User: How does a binder grip a patch of mostly nonpolar strands and loops, with few charged groups to guide it? The target is a PilZ domain-containing protein from Alphaproteobacteria, possibly a single domain of it, and the binder is a nanobody.

Target: MTTSSVKKGAEKIQSIREGLSYMRAHKRRTVVWPATFYVANFEFSSTLYDISLSGIRIKLPLPLANGTEASVKIRNKVQLKARVVWHAGEFLGLQFIDDADEVRDALGDMATGLY

Starting nanobody: QVQLVETGGGLVQPGGSLKLSCAASGSLSQFLIMGWYRQAPGKQRELVATMLLNGYTNSEDSVKGRFTISRDNAKNTVYLQMNSLKPEDTAVYYCNAKPKKNLDEEYWGQGTQVTVSS

The predicted pose of the binder on its target:
């Protein structure tokens, strides 16, 4: 992630709010898939419980500030860039940085039924 | 047992600055992530800023550009520099740390009151 991808404070807040609305518009599917979460050159094993074309919810009790940039490798198959959009207890909510079409292409068969 | 002790809170006028300290009873290298939270009266506790073991930091947008988290490993201390303080920053500020060996564990300080008012 470069500094050009980081928005100023007010624009970043508006972008997060728009992203949450965007995420709610996509169908979520409940799964139990292994995931590897990458942030700041650290790597964490975690479990993915919800997936949509806009984002995921993982079980990882790591309190990261909203807007934190990261990536996630899903089922040891595909790695997608994401940002933290919420954290609560043992869970993180992540929004994919790529748009829904790019995410669908990257997920391949894992995107079956997502719209 | 790990202890975290916050100091540096107080009463300050809007626009002022404070620097909070969180002294740990042992090396900061035992923690994967340390952070500052705050809780205003009647509100839920919220994350303010975090620091990972390798020095990576991030802060919530409401304080970004005004608050900076930092550390001094030799003193086993994490700081929160708070600039351009606003009345809405009034809260009890808590230090939190999670050990790298078990992220289900966490340690909290007792909190330090920050009051921003004219």
């Amino acid at each position: 992630m470069t500094t050009s991808s980081v928005k100023k404070g007010a624009e970043k807040i508006q972008s997060i709010r728009e992203g949450l609305s965007y995420m709610r518009a996509h169908k979520r599917r409940t799964v139990v898939w292994p995931a590897t979460f990458y942030v700041a050159n650290f790597e964490f094993s975690s479990t993915l419980y919800d997936i949509s074309l806009s984002g995921i919810r993982i079980k990882l009790p790591l309190p990261l500030a909203n807007g934190t940039e990261a990536s996630v490798k899903i089922r040891n198959k595909v790695q997608l860039k994401a940002r933290v959009v919420w954290h609560a207890g043992e869970f993180l909510g992540l929004q994919f940085i790529d748009d829904a079409d790019e995410v669908r292409d990257a997920l391949g068969d894992m995107a079956t039924g997502l719209y | 047992q790990v202890q975290l002790v916050e100091t540096g809170g107080g009463l300050v006028q809007p626009g002022g600055s404070l620097k909070l300290s969180c002294a740990a009873s042992g090396s900061l290298s035992q923690f994967l992530i340390m952070g500052w939270y705050r809780q205003a009266p009647g509100k839920q506790r919220e994350l303010v800023a975090t620091m990972l073991l390798n020095g990576y930091t991030n802060s919530e947008d409401s304080v970004k550009g005004r608050f900076t988290i930092s550390r001094d490993n030799a003193k086993n201390t994490v700081y929160l520099q708070m600039n351009s303080l606003k009345p809405e920053d009034t809260a009890v500020y808590y230090c939190n740390a999670k050990p790298k060996k078990n992220l289900d564990e966490e340690y909290w300080g007792q909190g330090t009151q920050v009051t921003v008012s004219s």

Advisor: It has to match shapes, burying greasy surface while satisfying nearby polar groups. At the start, the binder's CDR loops cover target F42, F44, L62 and P63, while its framework reaches target A65 and H87. Numbering is sequential along each chain, not an antibody scheme. All structures and outcomes here are computed, not measured. Each variant is compared with the reference, the best design up to that point.

User: Is L103V in the binder affinity-enhancing, affinity-reducing or neutral?

Advisor: Affinity-reducing, by prediction. Binder L103, in CDR3, rests against target F44. With valine, the binder has no reliably modelled placement, perhaps because the shorter branch cannot reach that ring.

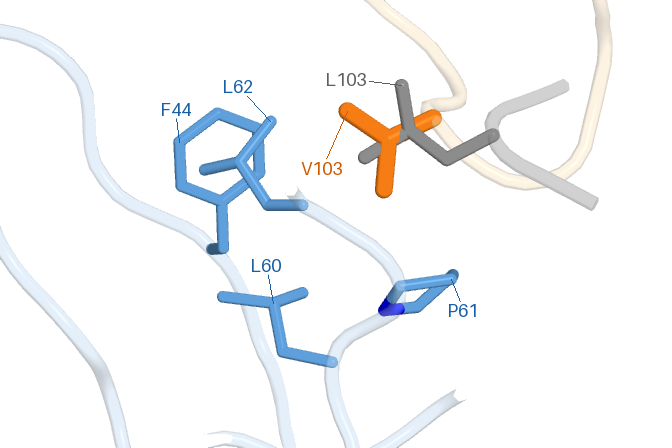
L103V near target F44, L60, P61 and L62, with the old side chain gray, the new one orange and target residues blue. Dashes in these pictures mark polar contacts in a single prediction; the description keeps to bonds found in a majority of the models.

User: How does Y56I look for binding?

Advisor: Poor; predicted binding deteriorates. Binder Y56, in CDR2, lies across target A40 and T68. Isoleucine keeps only A40, and binder N58 loses touch with target A65. A flat ring seems to span this spot better than a compact branch.

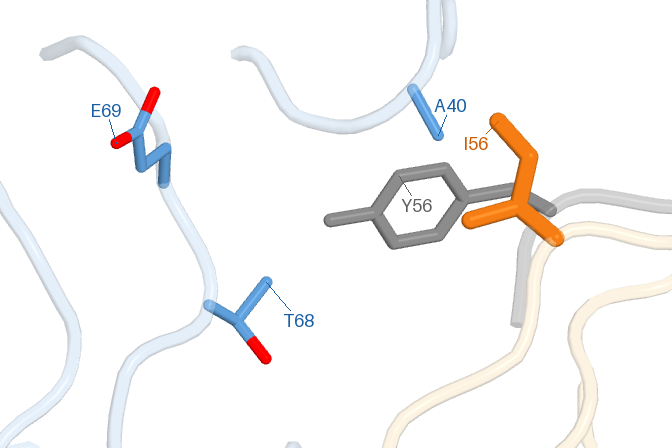
Y56I beside target A40, T68 and E69.

User: How does binding shift, if at all, with Y56Q?

Advisor: It shifts downward in the prediction. No dependable arrangement of the complex emerges, so the new contacts are unknown. A flexible, polar glutamine is plausibly a poor substitute for a ring against target A40 and T68.

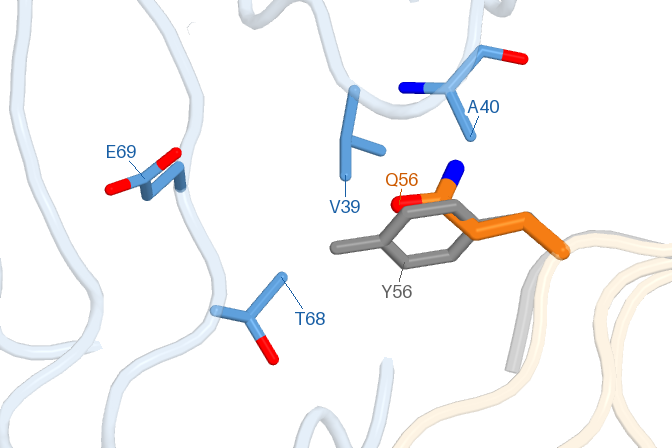
Y56Q, laid onto the earlier design's pose, near target V39, A40, T68 and E69.

User: Suppose Y56F/D104R were introduced. What would happen?

Advisor: Predicted binding would likely improve. Phenylalanine keeps the contacts with target A40 and T68, so they do not need the hydroxyl. In CDR3, binder D104 only grazes target P61, whereas arginine forms a salt bridge with target E90, though it also approaches the like-charged target K59. The bridge may help, but neither change is tested alone. Both carry forward into the new reference.

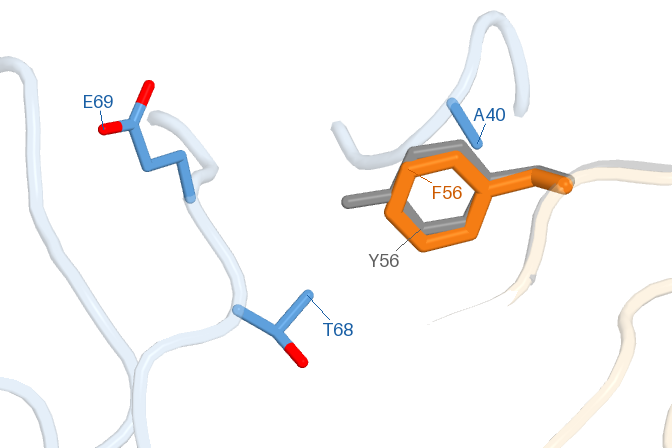
Y56F beside target A40, T68 and E69.

User: What is the predicted consequence of F56L?

Advisor: Decline. Leucine holds target A40 but not T68. Binder N58 now leans on T68 and leaves target A65, while binder I33 and L52 lose target P63 and F42, respectively. Removing the ring appears to unsettle the wider interface.

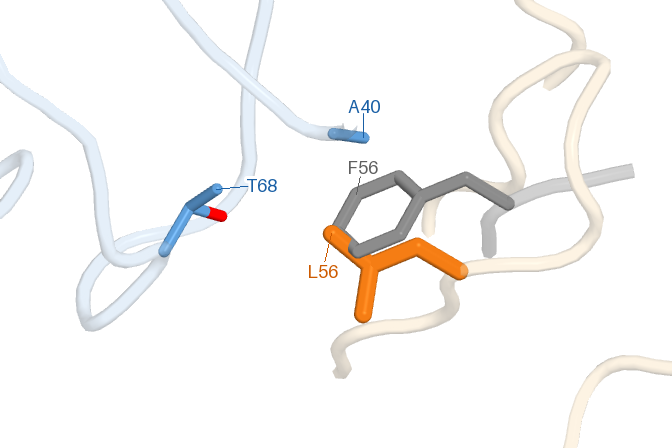
F56L beside target A40 and T68.

User: Were the binder to carry L103W, how would it fare?

Advisor: Likely worse than the reference, as modelled. Tryptophan keeps leucine's contact with target F44 and adds L60, P61 and L62. Binder R104 also meets target P61 and moves away from K59. These apparent gains do not explain the loss, though the large ring may fit awkwardly.

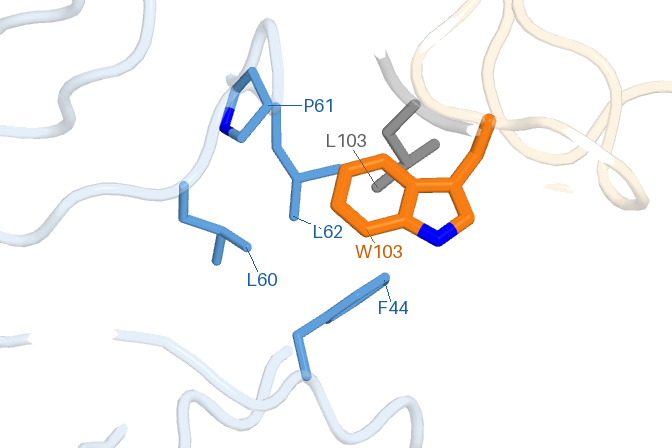
L103W among target F44, L60, P61 and L62.

User: How would you classify I33L/K100R?

Advisor: As affinity-reducing in the prediction. At CDR1 position 33, both side chains touch target L62 and P63. At CDR3 position 100, neither engages the target consistently. The contacts offer no explanation, and the blame cannot be assigned to either change.

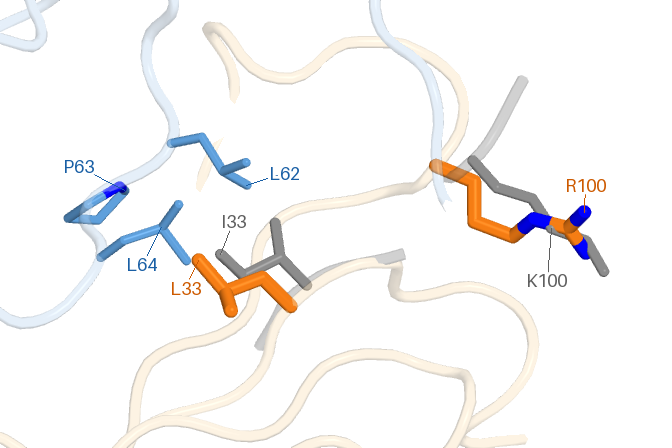
I33L/K100R, with target L62, P63 and L64.

User: How does N54R/S59T look?

Advisor: Poor, with weaker binding expected. Binder N54, in CDR2, touches target F42 and hydrogen-bonds to the backbone of target A40. Arginine keeps the former and loses the latter. Binder position 59 just brushes target A65 and N66 either way. The missing hydrogen bond is a plausible cause, but the pairing leaves that unproven.

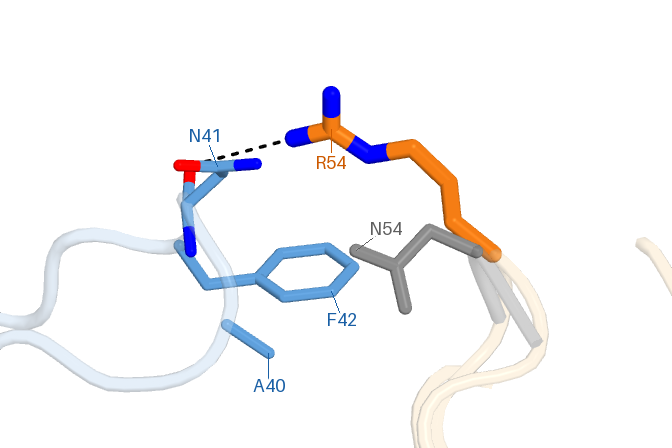
N54R beside target A40, N41 and F42.

User: Does L103A shift binding?

Advisor: It shifts sharply downward in the prediction, and the binder's placement becomes uncertain. Alanine removes most of the side chain that meets target F44. The milder loss with valine fits the idea that this position needs leucine's reach.

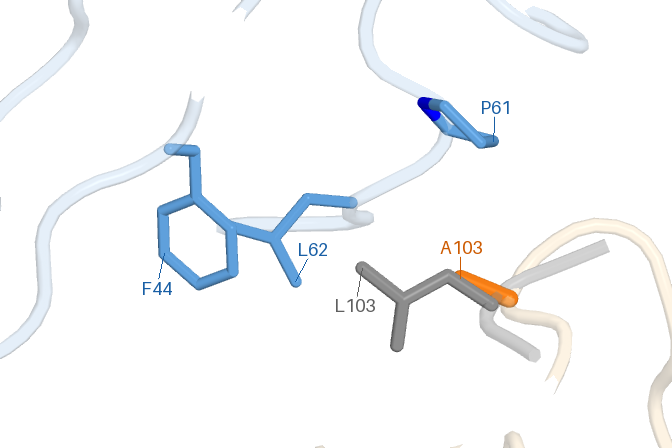
L103A near target F44, P61 and L62.

User: Suppose the binder had L52I. What then?

Advisor: Predicted binding would probably weaken a great deal. Binder L52, in CDR2, sits against target F42, and so does isoleucine, so the contacts do not account for the drop. Branching closer to the backbone may spoil the fit or strain the loop.

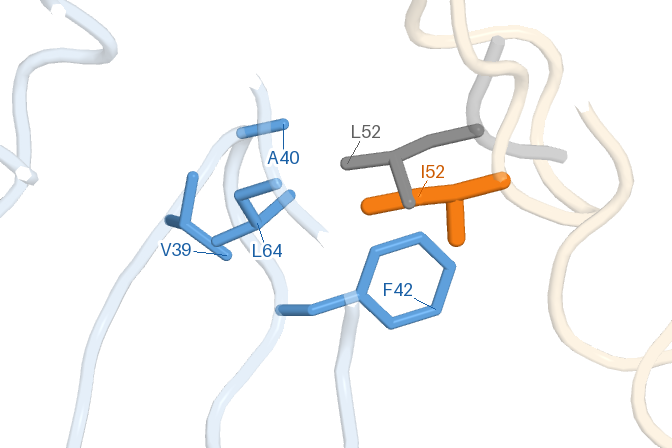
L52I among target V39, A40, F42 and L64.

User: A verdict on the predicted effect of L52V?

Advisor: Decline, and a large one. The complex can no longer be modelled with confidence. Valine shares isoleucine's early branch and is shorter, so it may reproduce neither leucine's shape nor its reach toward target F42.

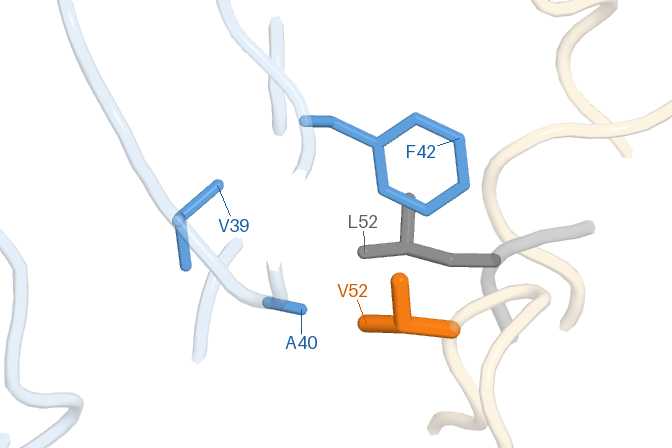
L52V near target V39, A40 and F42.

User: How would L32M fare against the reference?

Advisor: Likely better, according to the prediction. Binder L32, in CDR1, nestles against target F42 and F44, and methionine keeps both partners. Its flexible chain and polarizable sulfur may suit the aromatic rings better, though that is an inference. M32 joins the reference.

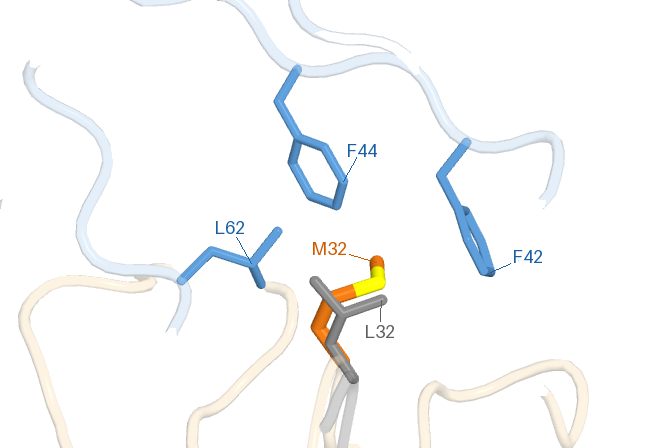
L32M beside target F42, F44 and L62.

User: Is S59W enhancing, reducing or neutral?

Advisor: Predicted to be affinity-reducing. Binder S59, in CDR2, skims target A65, and tryptophan adds only glancing contact with target K12 and N66. Nearby, binder L47 gains target P63, binder T50 hydrogen-bonds to P63's backbone, and binder N58 meets target L64. However, hydrogen bonds from N58 to target T68 and from binder E60 to the target N66 backbone disappear. The bulk seems to force an unfavorable trade.

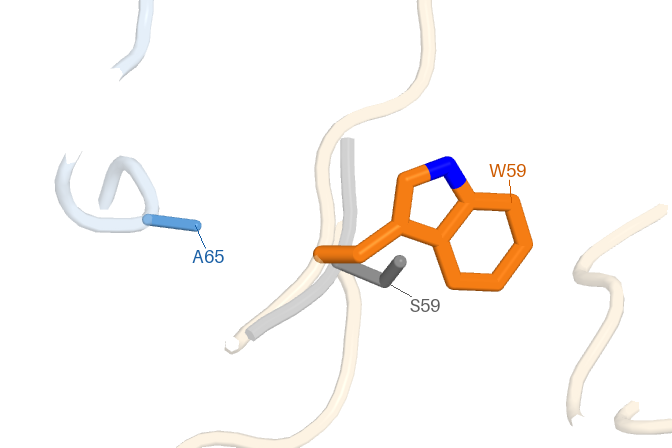
S59W near target A65, with the old binder laid onto the new pose.

User: How does L53A/F56R look for binding?

Advisor: Poor; modelled binding falls. In CDR2, alanine at 53 makes firmer contact with target F42 than leucine's light touch. Arginine at 56 keeps target A40 but loses T68, and binder N58 loses target A65. This echoes other ring replacements at 56, although the two changes cannot be separated.

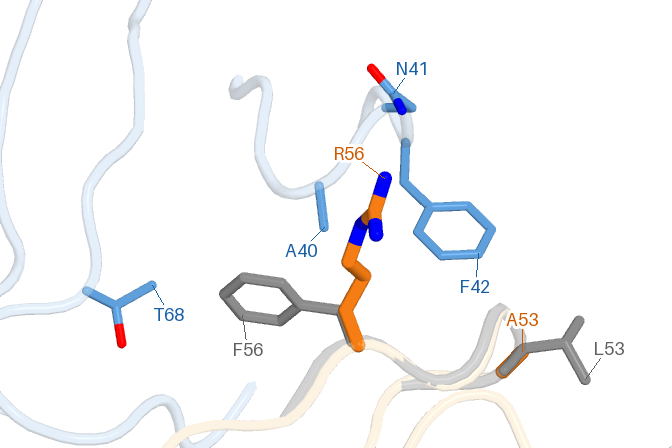
L53A/F56R near target A40, N41, F42 and T68.

User: Which way, if any, does L53F/S59G move binding?

Advisor: Downward, by prediction. Phenylalanine at 53 settles against target F42 more fully than leucine, while glycine, like serine, hardly meets target A65. Binder K64 also comes near target K12. Repulsion between those lysines or a looser backbone could contribute, but neither change is isolated.

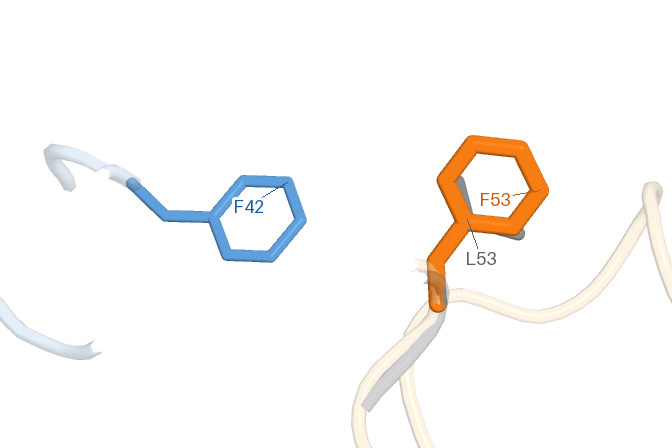
L53F beside target F42, with the old binder laid onto the new pose.

User: What would happen with F56I?

Advisor: Predicted binding would probably weaken. Isoleucine again retains target A40 without T68. Binder L103 gains target L62, but binder L52 loses target F42, and binder N58 loses both target A65 and its hydrogen bond to T68. The ring may help seat the rest of CDR2.

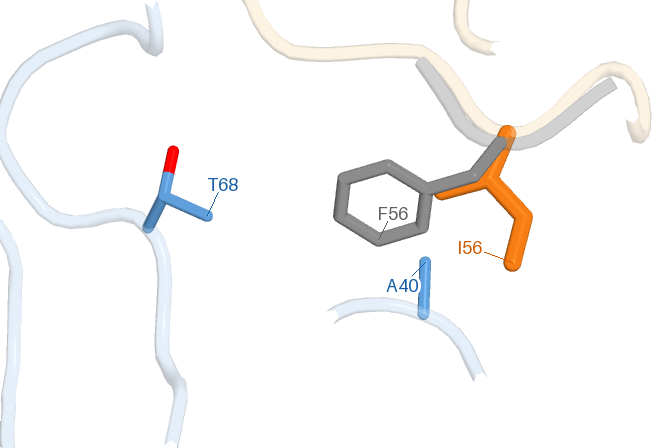
F56I beside target A40 and T68.

User: And the predicted consequence of L52G?

Advisor: Decline, a steep one, with no trustworthy binding geometry. Glycine removes the side chain that meets target F42 and makes the loop more flexible. Together with isoleucine and valine, it suggests that leucine's particular shape matters here.

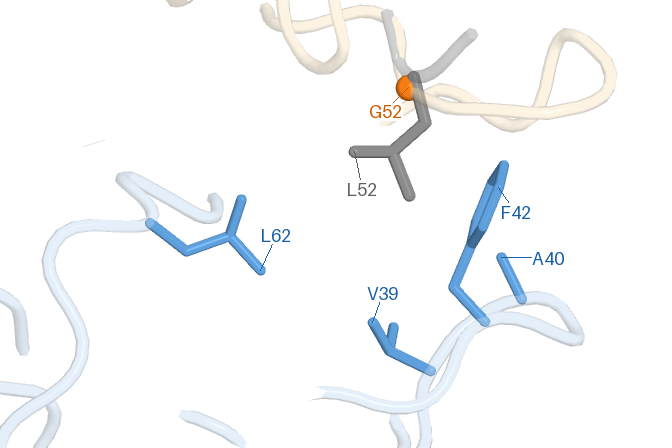
L52G, laid onto the earlier design's pose, near target V39, A40, F42 and L62.

User: Were the binder to carry L103F, how would it compare?

Advisor: Likely far worse than the reference, as computed. Phenylalanine keeps target F44 and adds P61. Yet in the framework, binder L47 trades target L64 and A65 for P63, and binder E60 loses its hydrogen bond to the target N66 backbone. The rigid ring may displace the binder. Size alone cannot explain it, since the larger tryptophan costs less.

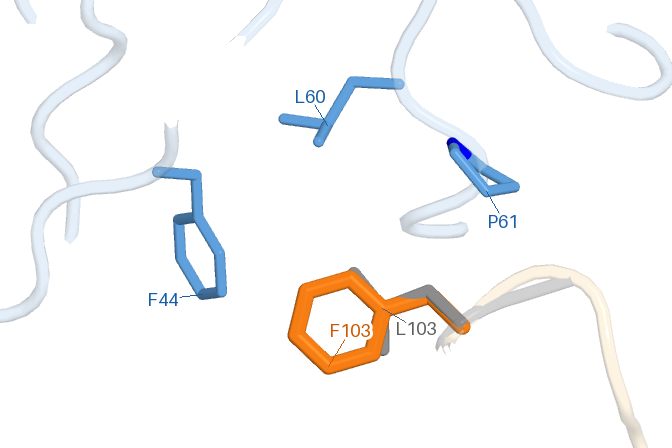
L103F near target F44, L60 and P61, with the old binder laid onto the new pose.

User: How do you classify K98H?

Advisor: Affinity-enhancing, by prediction. Binder K98, in CDR3, touches target P63, as does histidine. Binder L52 additionally reaches target L64, and binder L103 reaches target L62. A compact, mostly uncharged ring may suit the proline better than lysine does, letting nearby nonpolar surfaces close together. H98 is kept.

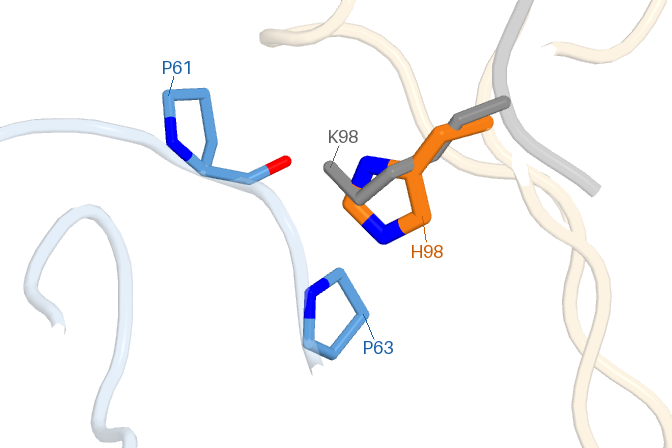
K98H beside target P61 and P63.

User: Which design comes out best overall?

Advisor: The one carrying L32M/Y56F/K98H/D104R. Its predicted binding is far better than that of the starting nanobody, and its interface is confidently modelled.

Final nanobody: QVQLVETGGGLVQPGGSLKLSCAASGSLSQFMIMGWYRQAPGKQRELVATMLLNGFTNSEDSVKGRFTISRDNAKNTVYLQMNSLKPEDTAVYYCNAHPKKNLREEYWGQGTQVTVSS

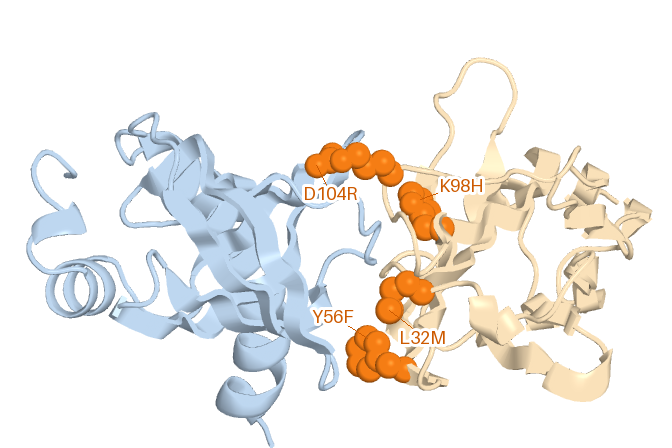
The whole final complex, with the target pale blue, the binder pale orange and side chains that differ from the start as orange spheres.

User: So what does this target want from a binder?

Advisor: The predictions favor closely fitted nonpolar side chains over target F42, F44 and L62 to L64. That means methionine at binder 32, and leucine at 52 and 103. Binder I33 covers target L62 to L64, with histidine preferred over lysine at binder 98 against target P63. Binder 56 favors an aromatic ring spanning target A40 and T68, and binder L47 covers target A65 and H87.

Around that core, the best model has hydrogen bonds from binder N54 to the target A40 backbone, binder N58 to target T68, and binder E60 to the target N66 backbone. Binder R104 pairs with target E90, though its separate contribution is unknown.

The predictions argue against shortening or rebranching leucine 52, placing smaller or aromatic side chains at 103, removing the ring at 56, and putting tryptophan at 59. At this site, they favor a side chain that fits and preserves its neighbors' contacts over one that simply touches more of the target.